# Nanobody substitutions against a cyclophilin-like fold protein

The target is a cyclophilin-like fold protein from Furfurilactobacillus.

Target sequence: MLIMLSDTLTGSANQQSSNSNIVVQIGRQRFKATLNDSVAARNLQRKLPMSVKFCNSPGFEEKIADLKQPLRISGMTAGGNPDVGSIAYWSPDQRLVFYWGNVGYYQGIHIIGHFDGNKFRKTVQHLGPKQTVTIRATK

Starting nanobody, numbered sequentially along the chain: EVQLVESGGGVVQPGGSLRLSCVASRITVSGTIMAWYRQTPGNQRDWLATIKIDGSTKYADSVKGRFTVSRDNAKNTVYLQMNSLRPEDTALYYCRDYMGKYWGQGTLVTVSS

The predicted pose of the binder on its target:
Amino acid sequence: MLIMLSDTLTGSANQQSSNSNIVVQIGRQRFKATLNDSVAARNLQRKLPMSVKFCNSPGFEEKIADLKQPLRISGMTAGGNPDVGSIAYWSPDQRLVFYWGNVGYYQGIHIIGHFDGNKFRKTVQHLGPKQTVTIRATK
Amino acid sequence: EVQLVESGGGVVQPGGSLRLSCVASRITVSGTIMAWYRQTPGNQRDWLATIKIDGSTKYADSVKGRFTVSRDNAKNTVYLQMNSLRPEDTALYYCRDYMGKYWGQGTLVTVSS
Repeated sequence: MLIMLSDTLTGSANQQSSNSNIVVQIGRQRFKATLNDSVAARNLQRKLPMSVKFCNSPGFEEKIADLKQPLRISGMTAGGNPDVGSIAYWSPDQRLVFYWGNVGYYQGIHIIGHFDGNKFRKTVQHLGPKQTVTIRATK
Repeated sequence: EVQLVESGGGVVQPGGSLRLSCVASRITVSGTIMAWYRQTPGNQRDWLATIKIDGSTKYADSVKGRFTVSRDNAKNTVYLQMNSLRPEDTALYYCRDYMGKYWGQGTLVTVSS
């Protein structure tokens, strides 16, 4: 592959690895997730590692945690349509959101990533009030 | 600031019915997900029912078949129709919007003979 040597020398510029891998730890369990390349996702990545406290949200198919600082959202769409496993930012109140069900389109929700696979779902669904979750980047 | 005002509580006999109302201001009930909760002294609030933006509904097992959540978009109001009431349904009842931060005063339902 003739261009391979040139791409290898500047491989970071071809954007083949634009997404960021993270680990979400809940109690003793660790779940892999992937942040997308949105401005909010990159802004979150730079603040890792972090610990956040999730609130009880019975009757809704998501769990929420307040962030101490807002994320940047410039250039992002006004809302999003999360699916099961979406990781999102709620901009009006500076909240991180984990979806374990479908809730439909909602203005003010900015999708920033997704859990890998489905192992997260029961653990996220049963997050208790004030339970601390740690989030870290992987190499 | 979102305001949600619950009303329609009262005293009823077992087997009776009540309809609770939740009047919203500064949000549109058709554009958000709304839910009903209840609380007894010393306990956490229990989720009862949810109405989603598309109109689909979900219910806690303890109230499924007896309670119905609905909304009237013209009145910006969400309702909880409660039928076949039991003494254990005695509680303070609240509504809440999706991602809302604060609880209102609620409306008291007392089921006693």

All structures and binding effects described here are computed predictions, not measurements.

Design 1. Applied to the reference (the best design so far, here the starting nanobody), leucine in place of Ile33 and isoleucine in place of Met99 are predicted to disfavor binding. In CDR1, Ile33 lies against target Phe60 and Val103, while Met99 in CDR3 meets target Ile64, Trp90 and Val97. Both replacements stay hydrophobic, yet no reliable complex emerges, so shape may matter as well.

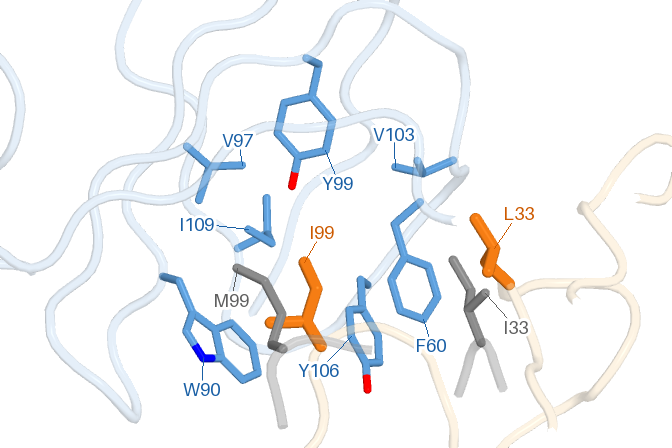
Substitutions at 33 and 99 near target Phe60, Trp90 and Val103, with old side chains gray, new ones orange and target residues blue. In every panel, a dashed line is a polar contact in that particular model; the text follows the consensus of the predictions, so the two can differ.

Design 2. With serine in place of Thr32 and asparagine in place of Gly100, the binder's predicted hold loosens. Thr32 rests against target Tyr106 and hydrogen-bonds to it, whereas Gly100 only grazes target Arg95. Serine keeps the hydroxyl but lacks the methyl group, and asparagine restricts the backbone more than glycine. Either could matter, but the binding geometry is uncertain.

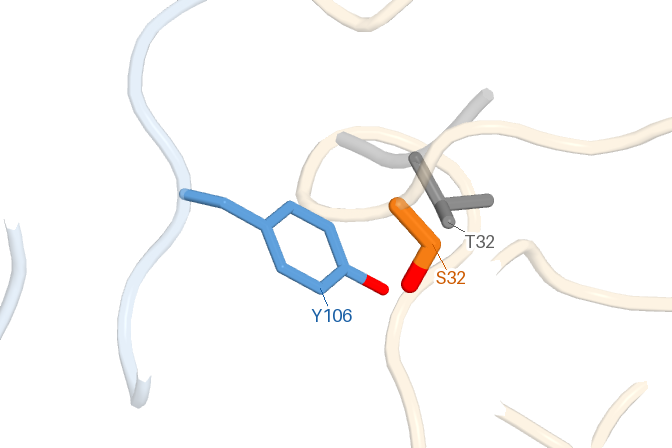
Serine in place of Thr32, beside target Tyr106.

Design 3. Following the introduction of lysine in place of Arg96 and isoleucine in place of Tyr98, the modelled complex shows impaired binding and no dependable arrangement. Arg96 only brushes target Phe60. Tyr98, however, contacts target Phe60, Glu62, Val103 and Tyr106 and hydrogen-bonds to target Tyr99. Isoleucine cannot make that bond, a plausible cost.

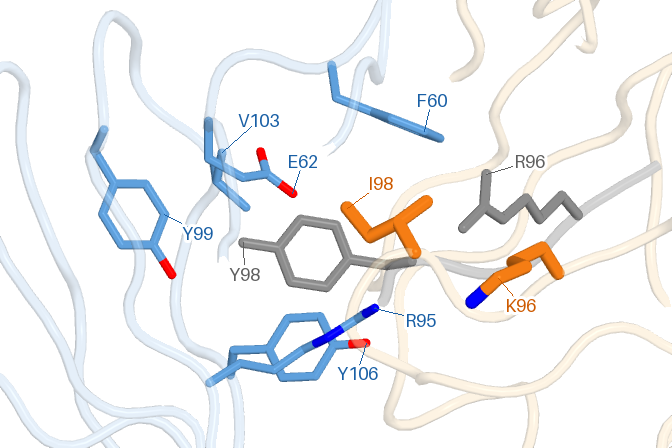
Substitutions at 96 and 98, with target Phe60, Glu62, Tyr99 and Tyr106.

Design 4. Tyrosine in place of Lys58, with isoleucine in place of Tyr98, appears detrimental to predicted binding. Lys58 in CDR2 forms a salt bridge with target Glu61, which neutral tyrosine cannot reproduce. The new contacts cannot be established, and because isoleucine at 98 is also present, the cost of removing the charge is unknown.

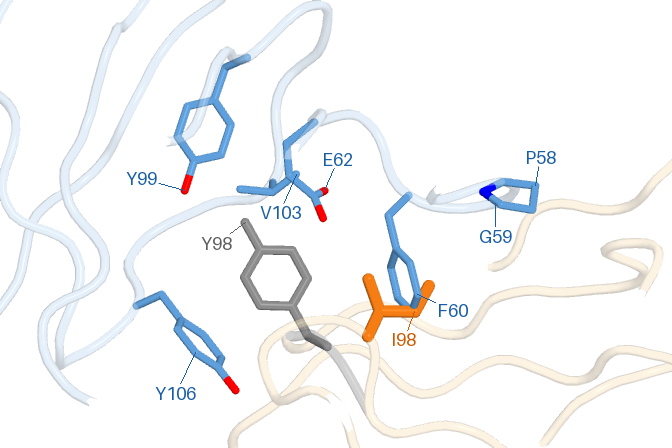
Isoleucine in place of Tyr98, overlaid on the reference pose near target Phe60, Glu62 and Tyr106.

Design 5. Lysine in place of Arg96 and glycine in place of Asp97: a worse predicted binder, with no reliable placement on the target. Both original residues make only marginal contact with target Phe60, so direct contacts do not explain the result. Glycine may make CDR3 too flexible.

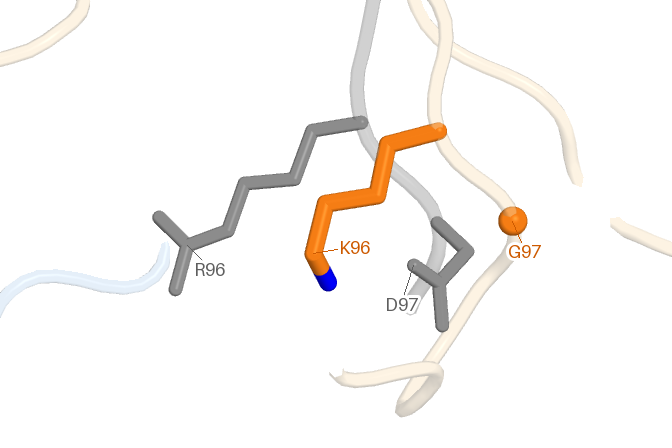
Lysine in place of Arg96 and glycine in place of Asp97, with no target residue close enough to draw.

Design 6. Valine in place of Thr50, with phenylalanine in place of Met99, counts as a loss for predicted binding. Thr50 hydrogen-bonds to the backbone of target Gly59, and valine has a similar shape but no hydroxyl. A rigid ring may also fit less easily than methionine beside target Trp90. No trustworthy complex is available to distinguish these possibilities.

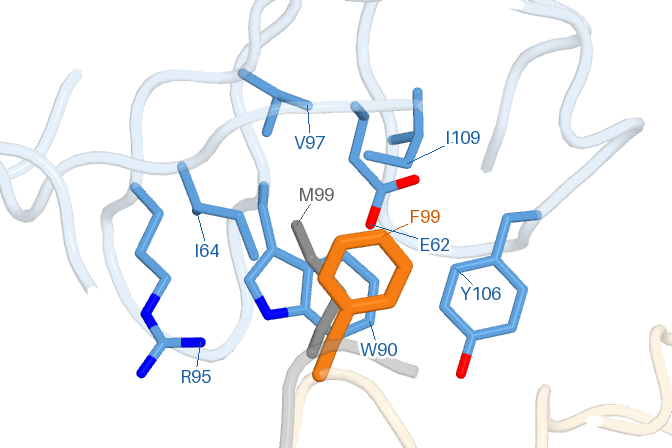
Phenylalanine in place of Met99, near target Ile64, Trp90 and Val97.

Design 7. Applied to the reference, tyrosine in place of Ile33 and glutamine in place of Lys52 are expected to disfavor binding. Lys52 forms a salt bridge with target Glu61 and a hydrogen bond to the backbone of target Asn102. Glutamine removes the charge, while tyrosine may crowd target Phe60 and Val103. How this variant would dock remains unresolved.

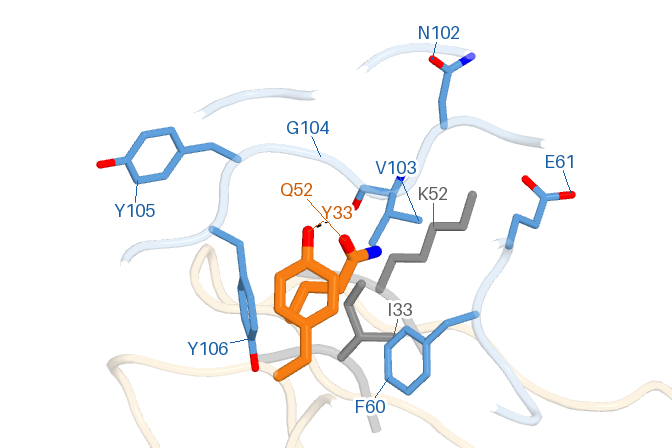
Substitutions at 33 and 52, with target Phe60, Glu61, Asn102 and Val103.

Design 8. With arginine in place of Lys52 and glutamate in place of Asp97, the predicted hold tightens. Both charges are conserved, but Arg52 only skims target Asn102, without lysine's salt bridge or hydrogen bond, and Glu97 makes no consistent target contact. Target Tyr106 gains contact with binder Ile33 while losing its interactions with binder Thr32. These shifts do not readily explain the improvement. This design becomes the reference.

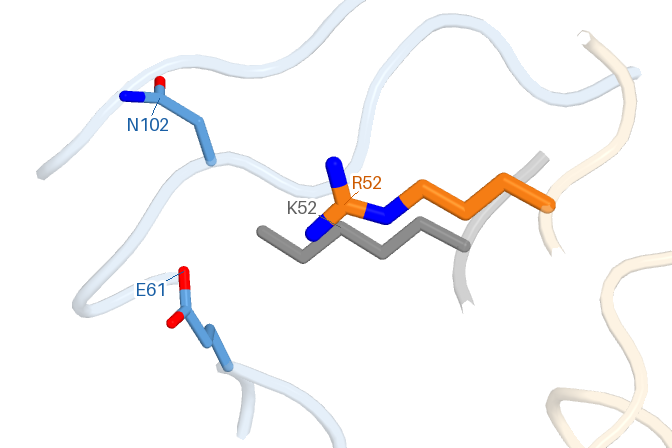
Arginine in place of Lys52, near target Glu61 and Asn102.

Design 9. Following the introduction of proline in place of Arg52 and phenylalanine in place of Tyr98, the modelled complex shows greatly impaired binding and cannot be reliably assembled. Phenylalanine keeps the ring but lacks a hydroxyl to bond with target Tyr99. Proline removes a charge and may distort CDR2, so neither substitution can be singled out.

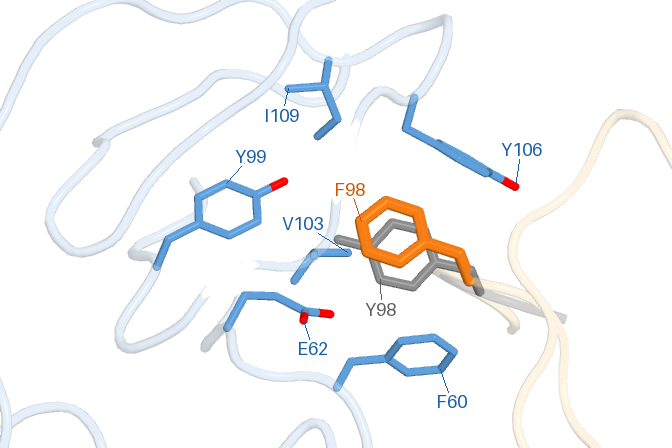
Phenylalanine in place of Tyr98, among target Phe60, Glu62, Tyr99 and Tyr106.

Design 10. Alanine in place of Gly31, with valine in place of Met34, appears beneficial to predicted binding. Position 31 grazes target Tyr106 before and after, and position 34 has no persistent target contact in either form. Elsewhere, binder Thr50 gains contact with target Phe60, and binder Lys101 loses its salt bridge to target Asp93. The benefit may be indirect, perhaps a steadier CDR1. Both substitutions pass into the reference.

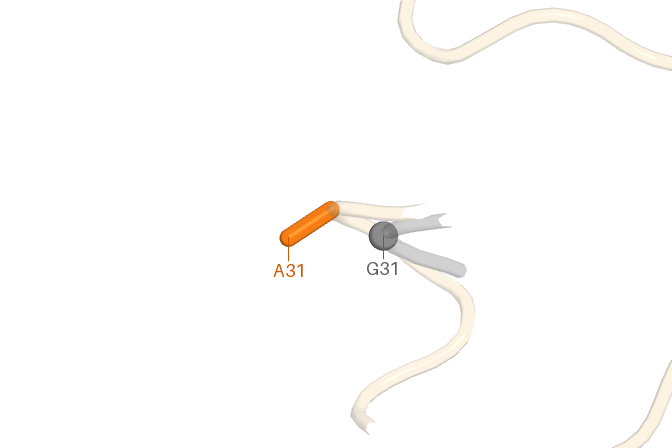
Alanine in place of Gly31, with no target residue close enough to draw.

Design 11. Tyrosine in place of Thr32 and valine in place of Ile53: a worse predicted binder. Position 32 trades slight contact with target Tyr106 for packing against target Trp90, and the shorter Val53 no longer reaches Tyr106. Binder Glu97 and the Ile33 backbone gain hydrogen bonds to Tyr106. However, binder Ile33 and Ala35 lose target Phe60, and binder Tyr98 loses its bond to target Tyr99. These losses apparently outweigh the gains.

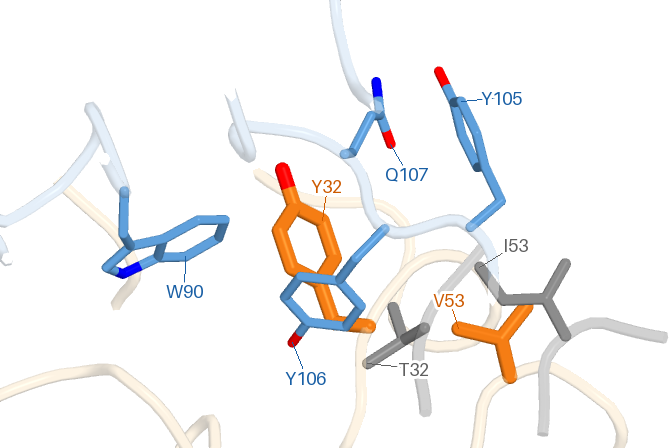
Substitutions at 32 and 53, with target Trp90 and Tyr106.

Design 12. Tryptophan in place of Glu97, with asparagine in place of Tyr98, counts as a large win for predicted binding. Trp97 lies against target Trp90, where glutamate had no lasting contact. Asn98 gives up target Val103 and Tyr99 but still contacts target Phe60, Glu62 and Tyr106, and now hydrogen-bonds to the last two. Binder Thr32 also recovers its packing and hydrogen bond with Tyr106. Aromatic contact and a compact polar neighbor may work together, although their contributions are not separated. This design becomes the reference.

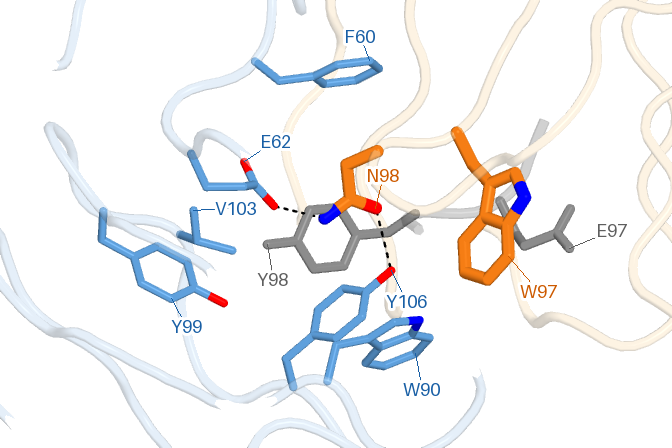
Substitutions at 97 and 98, with target Phe60, Glu62, Trp90 and Tyr106.

Design 13. Applied to the reference, tyrosine in place of Met99 and tryptophan in place of Gly100 are predicted to disfavor binding strongly. The tyrosine keeps methionine's current contacts with target Trp90, Tyr106 and Ile109, adds target Glu62 and Ile64, and hydrogen-bonds to target Tyr99. Trp100 finds no stable partner, while binder Ile33 loses target Tyr106 and binder Ile53 loses target Val103. The added bulk may displace the neighboring loops despite the extra local contacts.

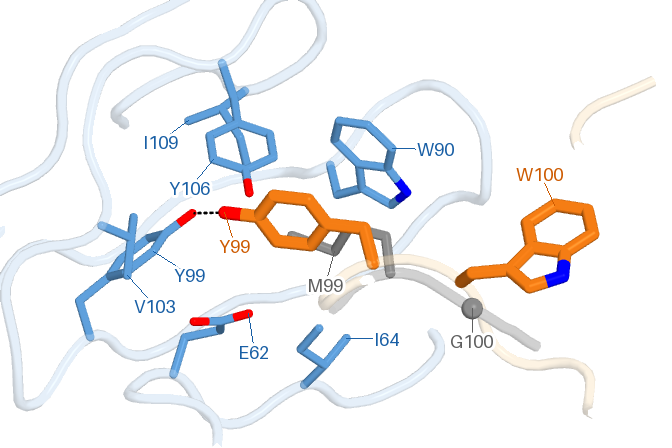
Substitutions at 99 and 100, with target Glu62, Ile64, Trp90 and Tyr99.

Design 14. With leucine in place of both Thr32 and Ala35, the predicted hold loosens sharply. Leu32 cannot hydrogen-bond to target Tyr106 and scarcely reaches it. Leu35 still meets target Phe60, but binder Trp47 loses target Pro58 and binder Thr50 loses its bond to target Gly59. The larger side chain may push this target loop away, and a new bond from binder Arg96 to target Ser57 does not compensate.

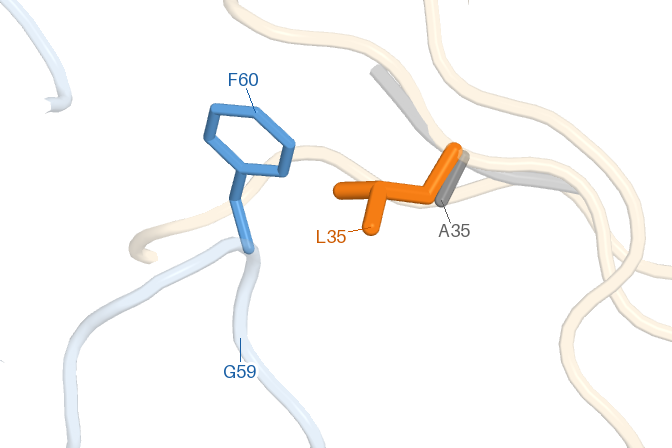
Leucine in place of Ala35, beside target Gly59 and Phe60.

Design 15. Following the introduction of leucine in place of both Ile33 and Asn98, the modelled complex shows severely impaired binding and no credible arrangement. Leucine resembles asparagine in size but cannot hydrogen-bond to target Glu62 or Tyr106. At 33, altered branching may also disturb the fit against target Phe60, Val103 and Tyr106.

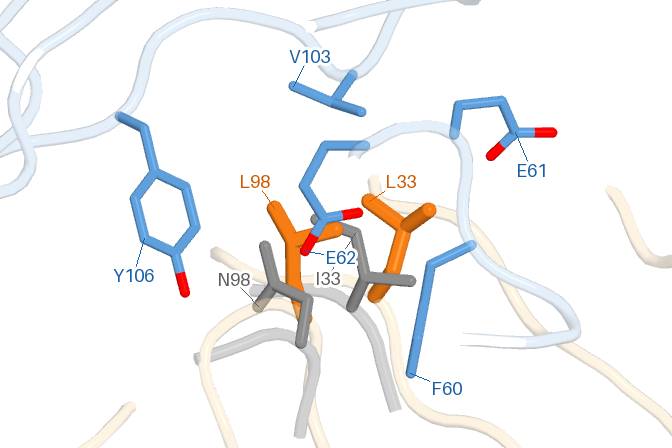
Leucines in place of Ile33 and Asn98, near target Phe60, Glu62, Val103 and Tyr106.

Design 16. Phenylalanine in place of Ile33, with proline in place of Arg96, appears highly detrimental to predicted binding. The ring may overfill the space between target Phe60, Val103 and Tyr106. Arg96 only brushes target Asn56 and Phe60, but proline could deform the base of CDR3. Without a dependable complex, both explanations remain tentative.

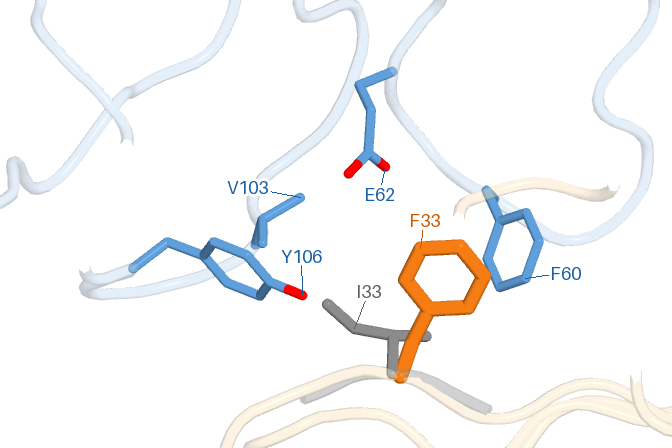
Phenylalanine in place of Ile33, overlaid on the reference pose near target Phe60, Val103 and Tyr106.

The best overall is design 12, which is predicted to bind far better than the starting nanobody and has a confidently modelled interface. It carries Ala31, Val34, Arg52, Trp97 and Asn98.

Final sequence: EVQLVESGGGVVQPGGSLRLSCVASRITVSATIVAWYRQTPGNQRDWLATIRIDGSTKYADSVKGRFTVSRDNAKNTVYLQMNSLRPEDTALYYCRWNMGKYWGQGTLVTVSS

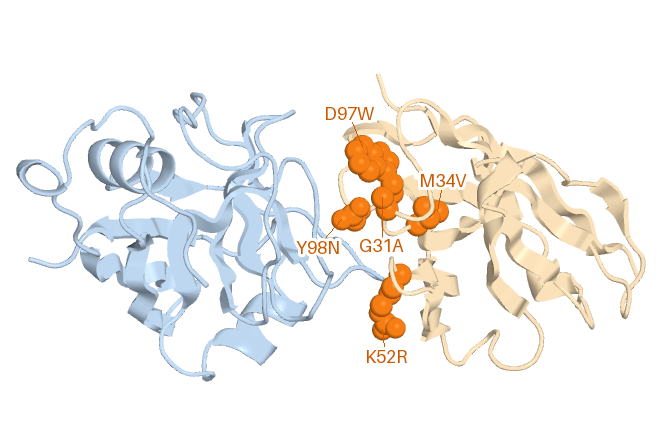
The final complex, with the target pale blue, the binder pale orange and side chains that differ from the start as orange spheres.

The predictions favor a binder that covers target Phe60, Val103 and Tyr106 with modestly sized side chains, supplied here by Ile33, Ala35 and Ile53, with Thr32 hydrogen-bonding to Tyr106. In CDR3, they favor tryptophan at 97 against target Trp90, paired with a small polar residue at 98 that bonds to target Glu62 and Tyr106. Flexible Met99 meets target Trp90, Tyr106 and Ile109, and its backbone bonds to target Arg95.

Around target Pro58 and Gly59, the favored design retains packing from binder Tyr37 and Trp47, along with hydrogen bonds from binder Tyr37 and Thr50 to the target backbone. Positive side chains suit target Glu61, which forms salt bridges with both Arg52 and Lys58 in the final model.

The predictions argue against nonpolar residues at binder position 98, replacing Ile33 or Met99, added bulk at 32, 35 or 100, and proline at 52 or 96. Because every substitution was tested with a partner, these preferences are inferences rather than isolated effects.